Sequence changes in a nanobody against the DUF3349 domain-containing protein from Limnothrix

Target sequence: MLLPPAIRDYVKAQFPIEQQETVLGILVNYPQDPAATAHTEQVLMAALTLAGGNLGQLKAYVEVAIEDEAELLGWAAAEGMHP

Starting nanobody, numbered sequentially along the chain: QVQLQESGGGLVQAGGSLRLSCAASGTISGIYLSGWYRQAPGKEREFVATITSGGNTYYADSVKGRFTISRDNAKNTVYLQMNSLKPEDTAVYYCAVLVRSGDSGSYWGQGTQVTVSS

Structure prediction before any mutation:
């Protein structure tokens, strides 16, 4: 499974090397709509950014995203992931 | 609107235990996840534990095996059982919830101090 460069680069920069395969595996297995690839990338980047390099947090936010992607995106925007 | 009230903090000897509670009140249609975070003086706030709507639990490596997150859905309350406490666990502990309602956002408590003396 090919993940976009932006996602792979973020994982490489923010997660410990020993966790990177696990992180990539979680993201590769995320349910995808082939008609909405850009949306899925936005959701995955939001979950990664909210997680802040913490694997447990990533797992939790991926669970939220599977349940309600729009809510996760709203939280990422509202929580000031960037000013 | 959701209001969070932490309790159970205090001063404890190393090796001791504390149980933190976080009671949520207000208009709550559902919770995506609940969690505990902590901030020691001069440090950034860090993740401690989360429990998701599905009941899955996740922990920071530094507390795994010593801390247990749980919840009582009937009381809208989440707990953190902290065992084998160390001086490095000294921090202000915050609870946070992600709610499903139309006024949703993350909600944070005001924090409860945990101090572990050697």
């Amino acid at each position: 499974m090919l993940l976009p460069p932006a996602i792979r680069d973020y994982v490489k920069a923010q997660f410990p090397i020993e966790q990177q395969e696990t992180v990539l595996g979680i993201l590769v297995n995320y349910p995808q709509d082939p008609a909405a690839t850009a949306h899925t990338e936005q959701v995955l980047m939001a979950a990664l950014t909210l997680a802040g390099g913490n694997l447990g947090q990533l797992k939790a936010y991926v669970e939220v995203a599977i349940e309600d992607e729009a809510e996760l995106l709203g939280w990422a925007a509202a929580e000031g992931m960037h000013p | 609107q959701v209001q969070l009230q932490e309790s159970g903090g205090g001063l404890v000897q190393a090796g001791g235990s504390l149980r933190l509670s976080c009671a949520a009140s207000g208009t709550i249609s559902g919770i995506y996840l609940s969690g505990w975070y902590r901030q020691a003086p001069g440090k950034e706030r860090e993740f401690v534990a989360t429990i998701t709507s599905g009941g899955n639990t996740y922990y920071a490596d530094s507390v795994k095996g010593r801390f247990t997150i749980s919840r009582d859905n009937a009381k809208n309350t989440v707990y953190l059982q902290m065992n084998s406490l160390k001086p490095e666990d000294t921090a202000v502990y915050y609870c946070a919830v992600l709610v499903r309602s139309g006024d949703s956002g993350s909600y944070w408590g005001q924090g409860t101090q945990v101090t572990v003396s050697s």

All structures here are modeled, and every effect on binding is a prediction drawn from them, not a measurement.

1. The binder changes are Thr50 to Leu, Asn56 to Gln and Tyr58 to Phe in CDR2, with Arg100 to Ile in CDR3. The predicted effect is strongly negative relative to the starting nanobody, which remains the parent sequence. In the parent, Asn56 and Tyr58 both hydrogen-bond to target Glu63, Arg100 forms a salt bridge with target Glu67, and Thr50 grazes target Gln57 and Ala60. The mutant cannot be placed reliably on the target. Removing a hydroxyl and a positive charge that face acidic residues may be responsible, although no change is isolated.

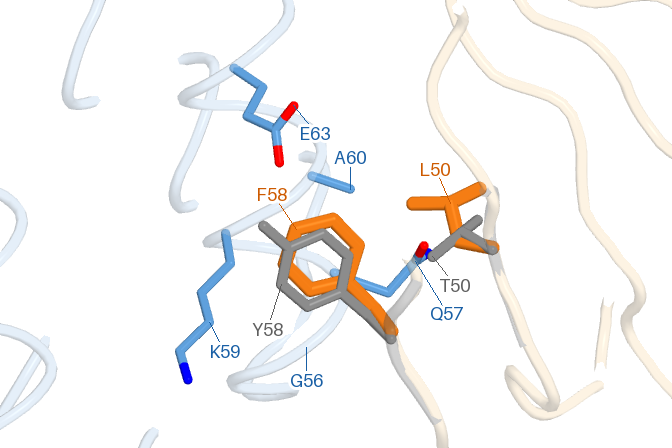
Tyr58 to Phe and Thr50 to Leu, overlaid on the parent pose near target Gln57, Ala60 and Glu63, with old side chains gray, new ones orange and target residues blue. In every panel, a dashed line is a polar contact in that particular model; the discussion ignores those that don't recur across predictions.

2. Binder Tyr58 to Arg is paired with Leu98 to Asp in CDR3. The pair is computed to be highly unfavorable. The parent's Tyr58 lies against target Gly56, Lys59, Ala60 and Glu63, and its Leu98 against target Val64 and Trp75. No dependable binding mode emerges for the mutant, perhaps because both changes put charges where largely nonpolar surfaces meet.

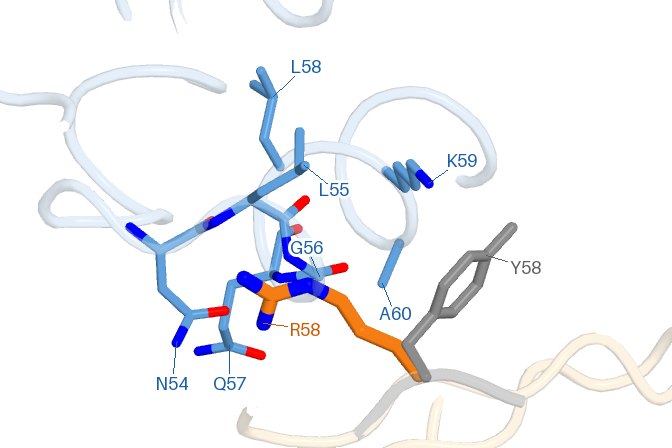
Tyr58 to Arg, overlaid on the parent pose beside target Gly56, Lys59 and Ala60.

3. Binder Leu98 to His is tested alone. Its predicted effect is positive, and the mutant becomes the parent sequence. His98 keeps the contact with target Trp75 but gives up target Val64. Nearby, binder Tyr32 gains packing against Trp75 while binder Ser106 loses it, and binder Ser104 meets target Gly74. A flat, usually neutral imidazole may suit the tryptophan ring, though these neighboring shifts could also contribute.

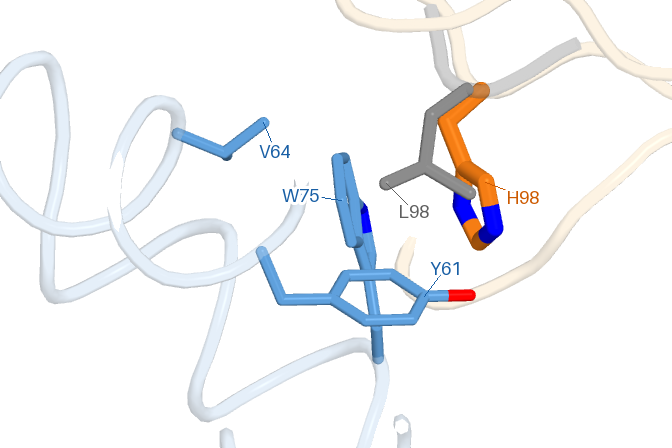
Leu98 to His, with target Tyr61, Val64 and Trp75.

4. This mutant combines Asn56 to Phe in CDR2 with Val99 to Thr and Arg100 to Phe in CDR3. A large negative effect is predicted. Its position on the target is uncertain, so the new contacts are unknown. Val99 only brushes target Glu71 in the parent, and the likelier cost is that phenylalanine can replace neither the Asn56 hydrogen bond to target Glu63 nor the Arg100 salt bridge to target Glu67.

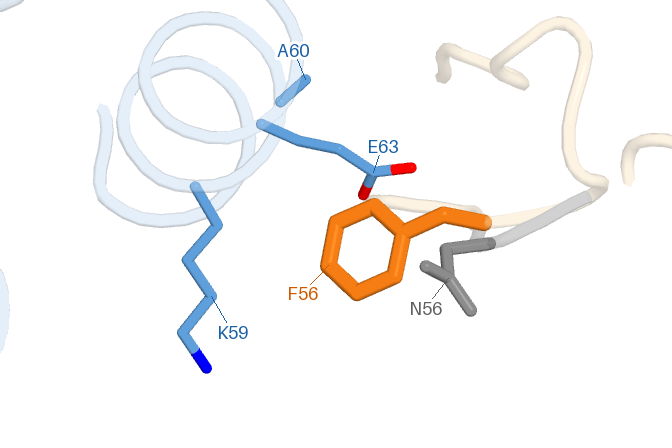
Asn56 to Phe, superimposed on the parent pose near target Lys59, Ala60 and Glu63.

5. Thr52 to Leu and Asn56 to Ser in CDR2 accompany Ser106 to Gln in CDR3. The set is computed to be favorable and is carried forward. Leu52 gives up the threonine's hydrogen bond to target Glu63 but extends its packing from target Ala60 and Glu63 to Val64. The smaller Ser56 preserves its own hydrogen bond to Glu63, and position 106 has only marginal contact before and after. Elsewhere, binder Tyr32 switches its hydrogen bond from target Asp68 to Glu67, the binder Ser101 backbone bonds to target Glu71, binder Phe47 gains target Gly56, and binder Leu33 loses Val64. Better nonpolar coverage by Leu52 is a plausible but unisolated cause.

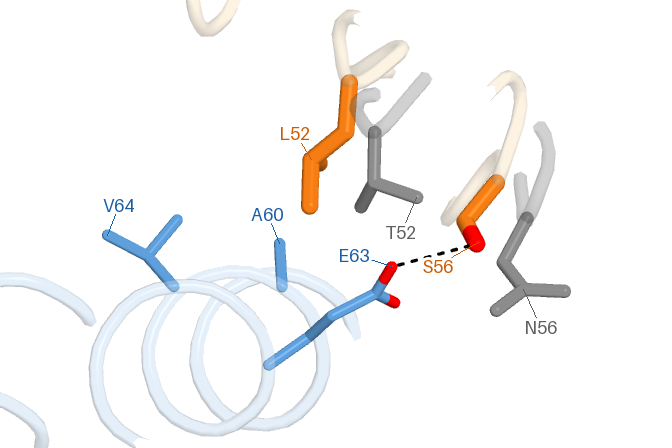
Thr52 to Leu and Asn56 to Ser, with target Ala60, Glu63 and Val64.

6. The binder receives Thr50 to Pro and Tyr59 to Phe in CDR2, and Val99 to Leu in CDR3. The predicted effect is strongly negative. All three original residues make only glancing contact, so lost interactions do not explain why the mutant has no well-defined pose. Proline, which lacks a backbone NH, may distort the strand leading into CDR2.

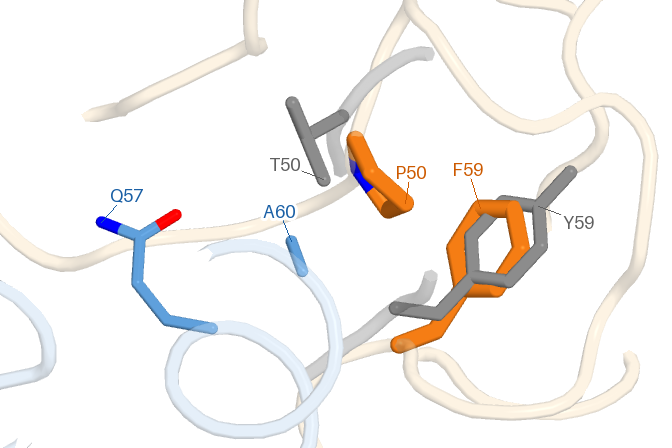
Thr50 to Pro and Tyr59 to Phe, overlaid on the parent pose with target Gln57 and Ala60.

7. CDR3 takes the changes Val99 to Leu, Gly102 to Ser, Asp103 to Pro and Ser104 to His. Together they have a positive predicted effect and enter the parent sequence. Whereas Val99 only skims the target, Leu99 forms a backbone hydrogen bond to target Trp75. Ser102 and Pro103, at positions previously without stable contact, lightly touch target Trp75 and Ala78, respectively, and His104 stays peripheral. Losing glycine and gaining proline may stiffen the loop, and removing aspartate may ease repulsion from an acidic surface, but the contributions cannot be separated.

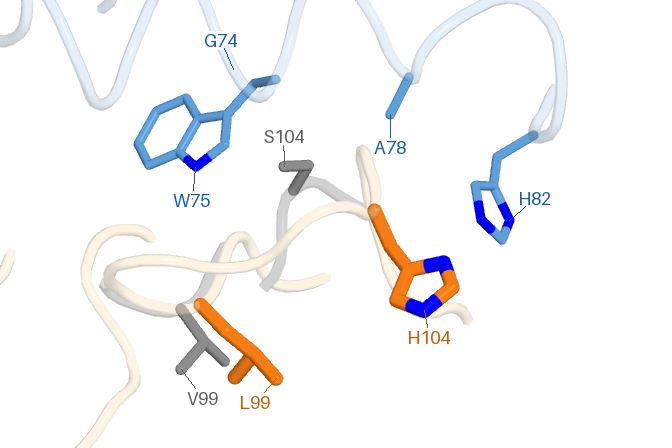
Val99 to Leu and Ser104 to His, with target Gly74, Trp75, Ala78 and His82.

8. Tyr32 to His in CDR1 is combined with Thr50 to Asp and Tyr58 to Gly in CDR2. This mutant is computed to be very unfavorable. In the parent, Tyr32 rests against target Val64, Glu71 and Trp75 and hydrogen-bonds to Glu67, while Tyr58 covers target Gly56, Lys59 and Ala60 and bonds to Glu63. The mutant yields no trustworthy complex. Shrinking one ring and deleting the other probably removes much of this packing, and Asp50 adds a charge near nonpolar target Ala60.

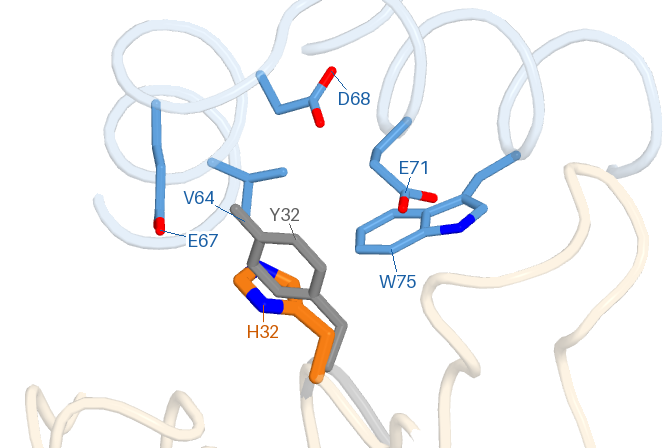
Tyr32 to His, superimposed on the parent pose near target Val64, Glu67, Glu71 and Trp75.

9. For Ser101 to Arg in CDR3, the predicted effect is neutral, and the change is not retained. Both residues hydrogen-bond to target Glu71 through the backbone, which does not require a particular side chain. The added positive charge finds no steady partner in this mutant.

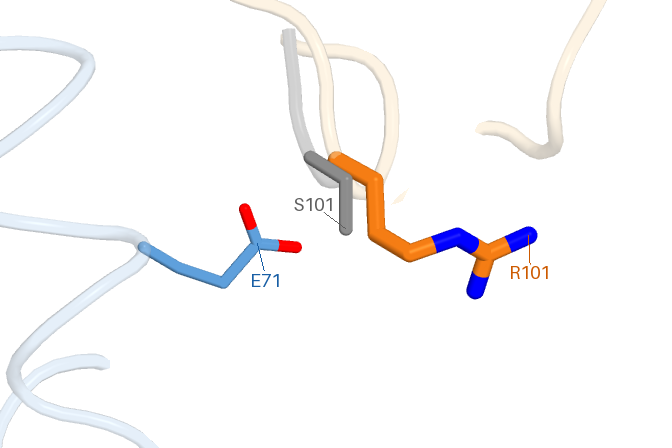
Ser101 to Arg, with target Glu71.

10. Binder Ser56 to Phe is computed to be strongly unfavorable. The serine's hydrogen bond to target Glu63 disappears, and the phenyl ring hardly reaches that residue. Hydrogen bonds from binder Tyr58 to Glu63 and from framework Asp61 to target Gln19 are also lost. In line with mutant 4, position 56 appears to need a compact hydrogen-bond donor facing the carboxylate.

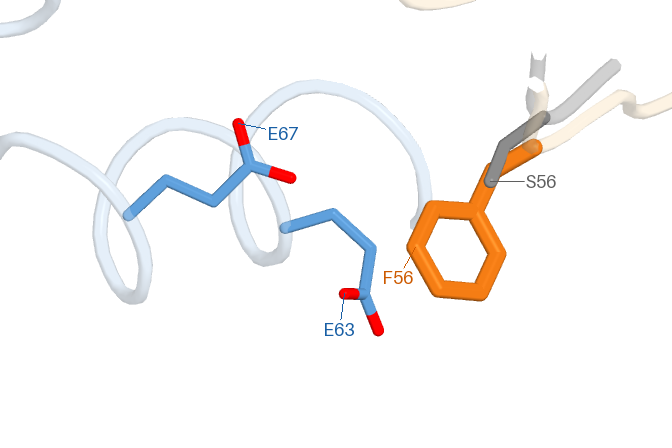
Ser56 to Phe, with target Glu63 and Glu67.

11. Leu33 to Phe in CDR1 has a negative predicted effect and is dropped. Leucine sits against target Tyr61, whereas phenylalanine also reaches target Ala60 and Trp75. The wider contact does not account for the result; the rigid, larger ring may crowd a space that leucine fits.

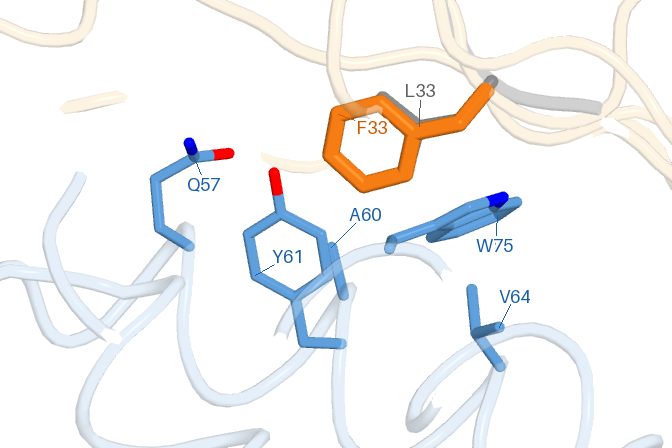
Leu33 to Phe, with target Ala60, Tyr61, Val64 and Trp75.

12. His104 to Ile in CDR3 is computed to be neutral, leaving the parent sequence as it is. Histidine grazes target Trp75, Ala78 and His82, and isoleucine grazes only Ala78. Such slight contact probably offers a hydrophobic side chain little surface to bury.

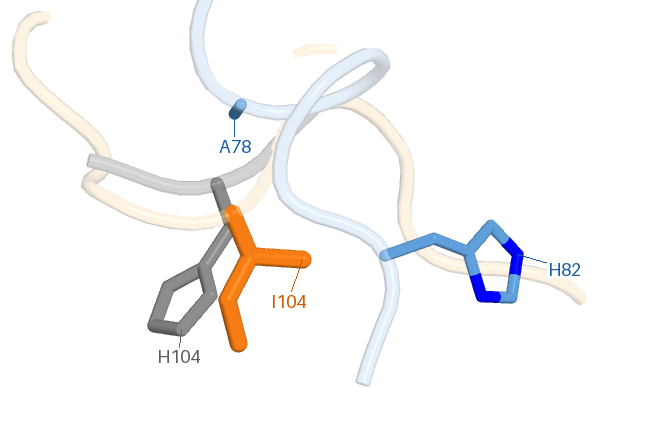
His104 to Ile, with target Ala78 and His82.

13. Tyr59 to Leu in CDR2 joins Leu99 to Val, Arg100 to Asn and Ser101 to Asn in CDR3. The predicted effect is negative. Returning to Val99 loses the backbone hydrogen bond to target Trp75, and Leu59 loses a faint contact with target Gly56. Position 100 stays at the fringe of target Glu71, and Asn101 keeps the backbone bond to it. The Trp75 bond appears with leucine in mutant 7 and vanishes here, suggesting a role for Leu99, although losing the Arg100 charge may also matter.

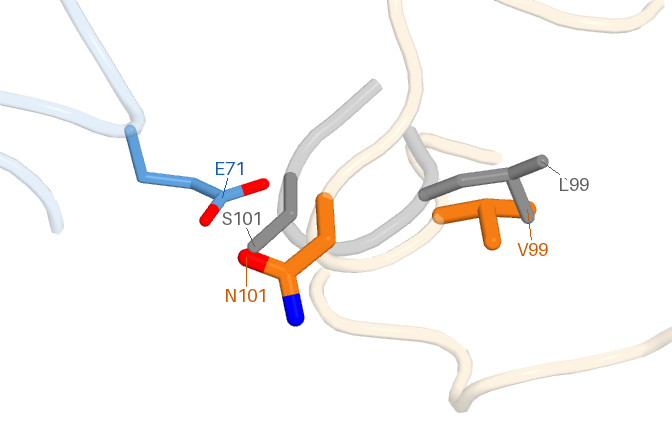
Leu99 to Val and Ser101 to Asn, with target Glu71.

14. Tyr32 to Arg in CDR1 is made together with Ser101 to Arg in CDR3. The combination is computed to be favorable and becomes the parent sequence. Arg32 retains the tyrosine's packing against target Val64 and Trp75 and now forms salt bridges with target Glu67 and Glu71, as befits a long aliphatic stem with a charged tip. Arg101 keeps the backbone bond to Glu71 and adds a salt bridge to target Asp68. Since Arg101 alone is neutral in mutant 9, the gain likely comes from Arg32 or from the two acting together.

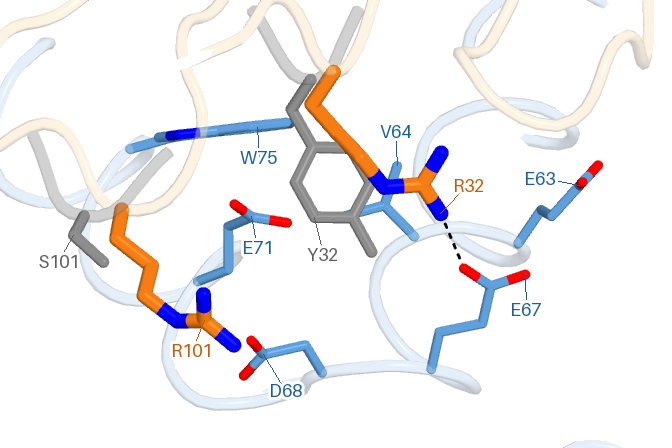
Tyr32 to Arg and Ser101 to Arg, with target Val64, Glu67, Asp68, Glu71 and Trp75.

15. With Pro103 to Trp in CDR3, predicted binding is essentially unchanged, and proline is kept. Proline only brushes target Ala78, while tryptophan lies against target Glu71 and Gly74. The added packing brings no evident benefit, and the contacts do not show why.

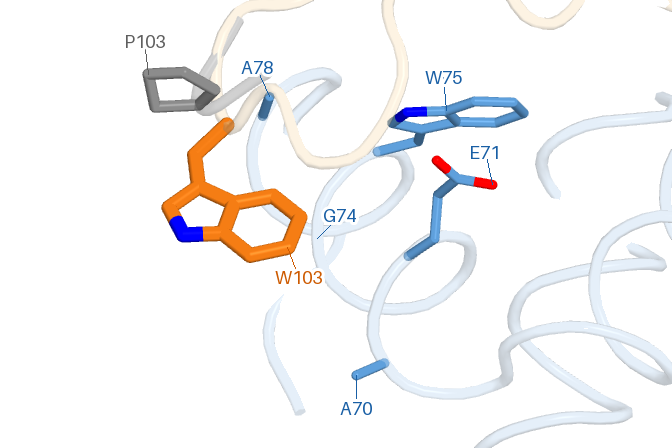
Pro103 to Trp, with target Glu71, Gly74 and Ala78.

16. Binder His104 to Tyr has a neutral predicted effect and is not adopted. Either ring makes only light contact with target Trp75 and Ala78. As in mutant 12, the position seems tolerant because it lies at the rim of the interface.

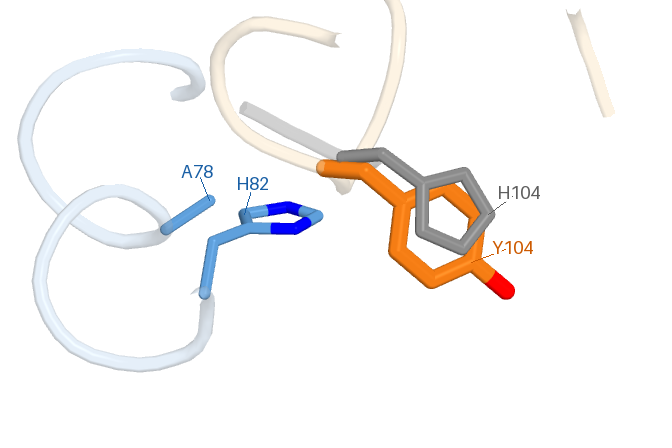
His104 to Tyr, with target Ala78 and His82.

The best design overall is mutant 14, which is computed to be far more favorable than the starting nanobody and has a confidently modeled interface. It carries Tyr32 to Arg, Thr52 to Leu, Asn56 to Ser, Leu98 to His, Val99 to Leu, Ser101 to Arg, Gly102 to Ser, Asp103 to Pro, Ser104 to His and Ser106 to Gln.

Final sequence: QVQLQESGGGLVQAGGSLRLSCAASGTISGIRLSGWYRQAPGKEREFVATILSGGSTYYADSVKGRFTISRDNAKNTVYLQMNSLKPEDTAVYYCAVHLRRSPHGQYWGQGTQVTVSS

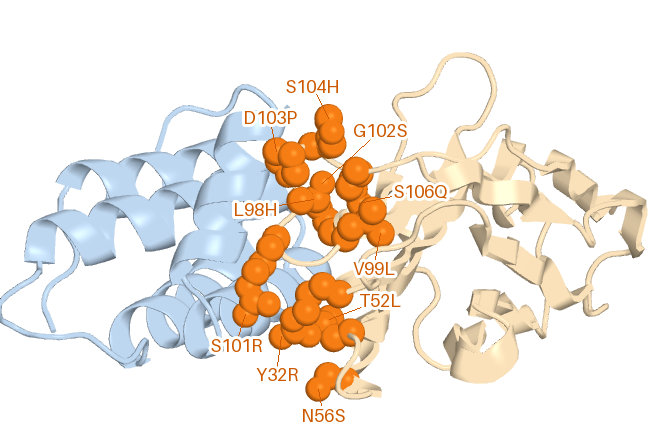
The final complex, with the target pale blue, the binder pale orange and side chains that differ from the start shown as orange spheres.

The predictions favor a binder that covers target Ala60, Tyr61, Val64 and Trp75 while supplying partners for the adjacent acidic residues. Binder Leu33 and Leu52 provide aliphatic packing, and His98 lies against both target aromatic rings and hydrogen-bonds to Tyr61. Arginines at binder positions 32 and 101, favored as a pair, engage target Glu67, Asp68 and Glu71. Target Glu63 is best served by a small donor at binder position 56 and a tyrosine at 58. Backbone hydrogen bonds from binder Leu99 and Gln106 reach target Trp75 and Glu79, respectively. In the framework, where no changes are tested, Tyr37 and Phe47 meet target Gln57, and Asp61 bonds to target Gln19.

The predictions disfavor phenylalanine at binder positions 33 and 56, and show no gain from tryptophan at 103 or from isoleucine or tyrosine at 104. Every mutant that replaces Thr50 or Tyr58, or puts aspartate at 98, is computed to be highly unfavorable, so these changes are best avoided, although each is seen only in combination with others.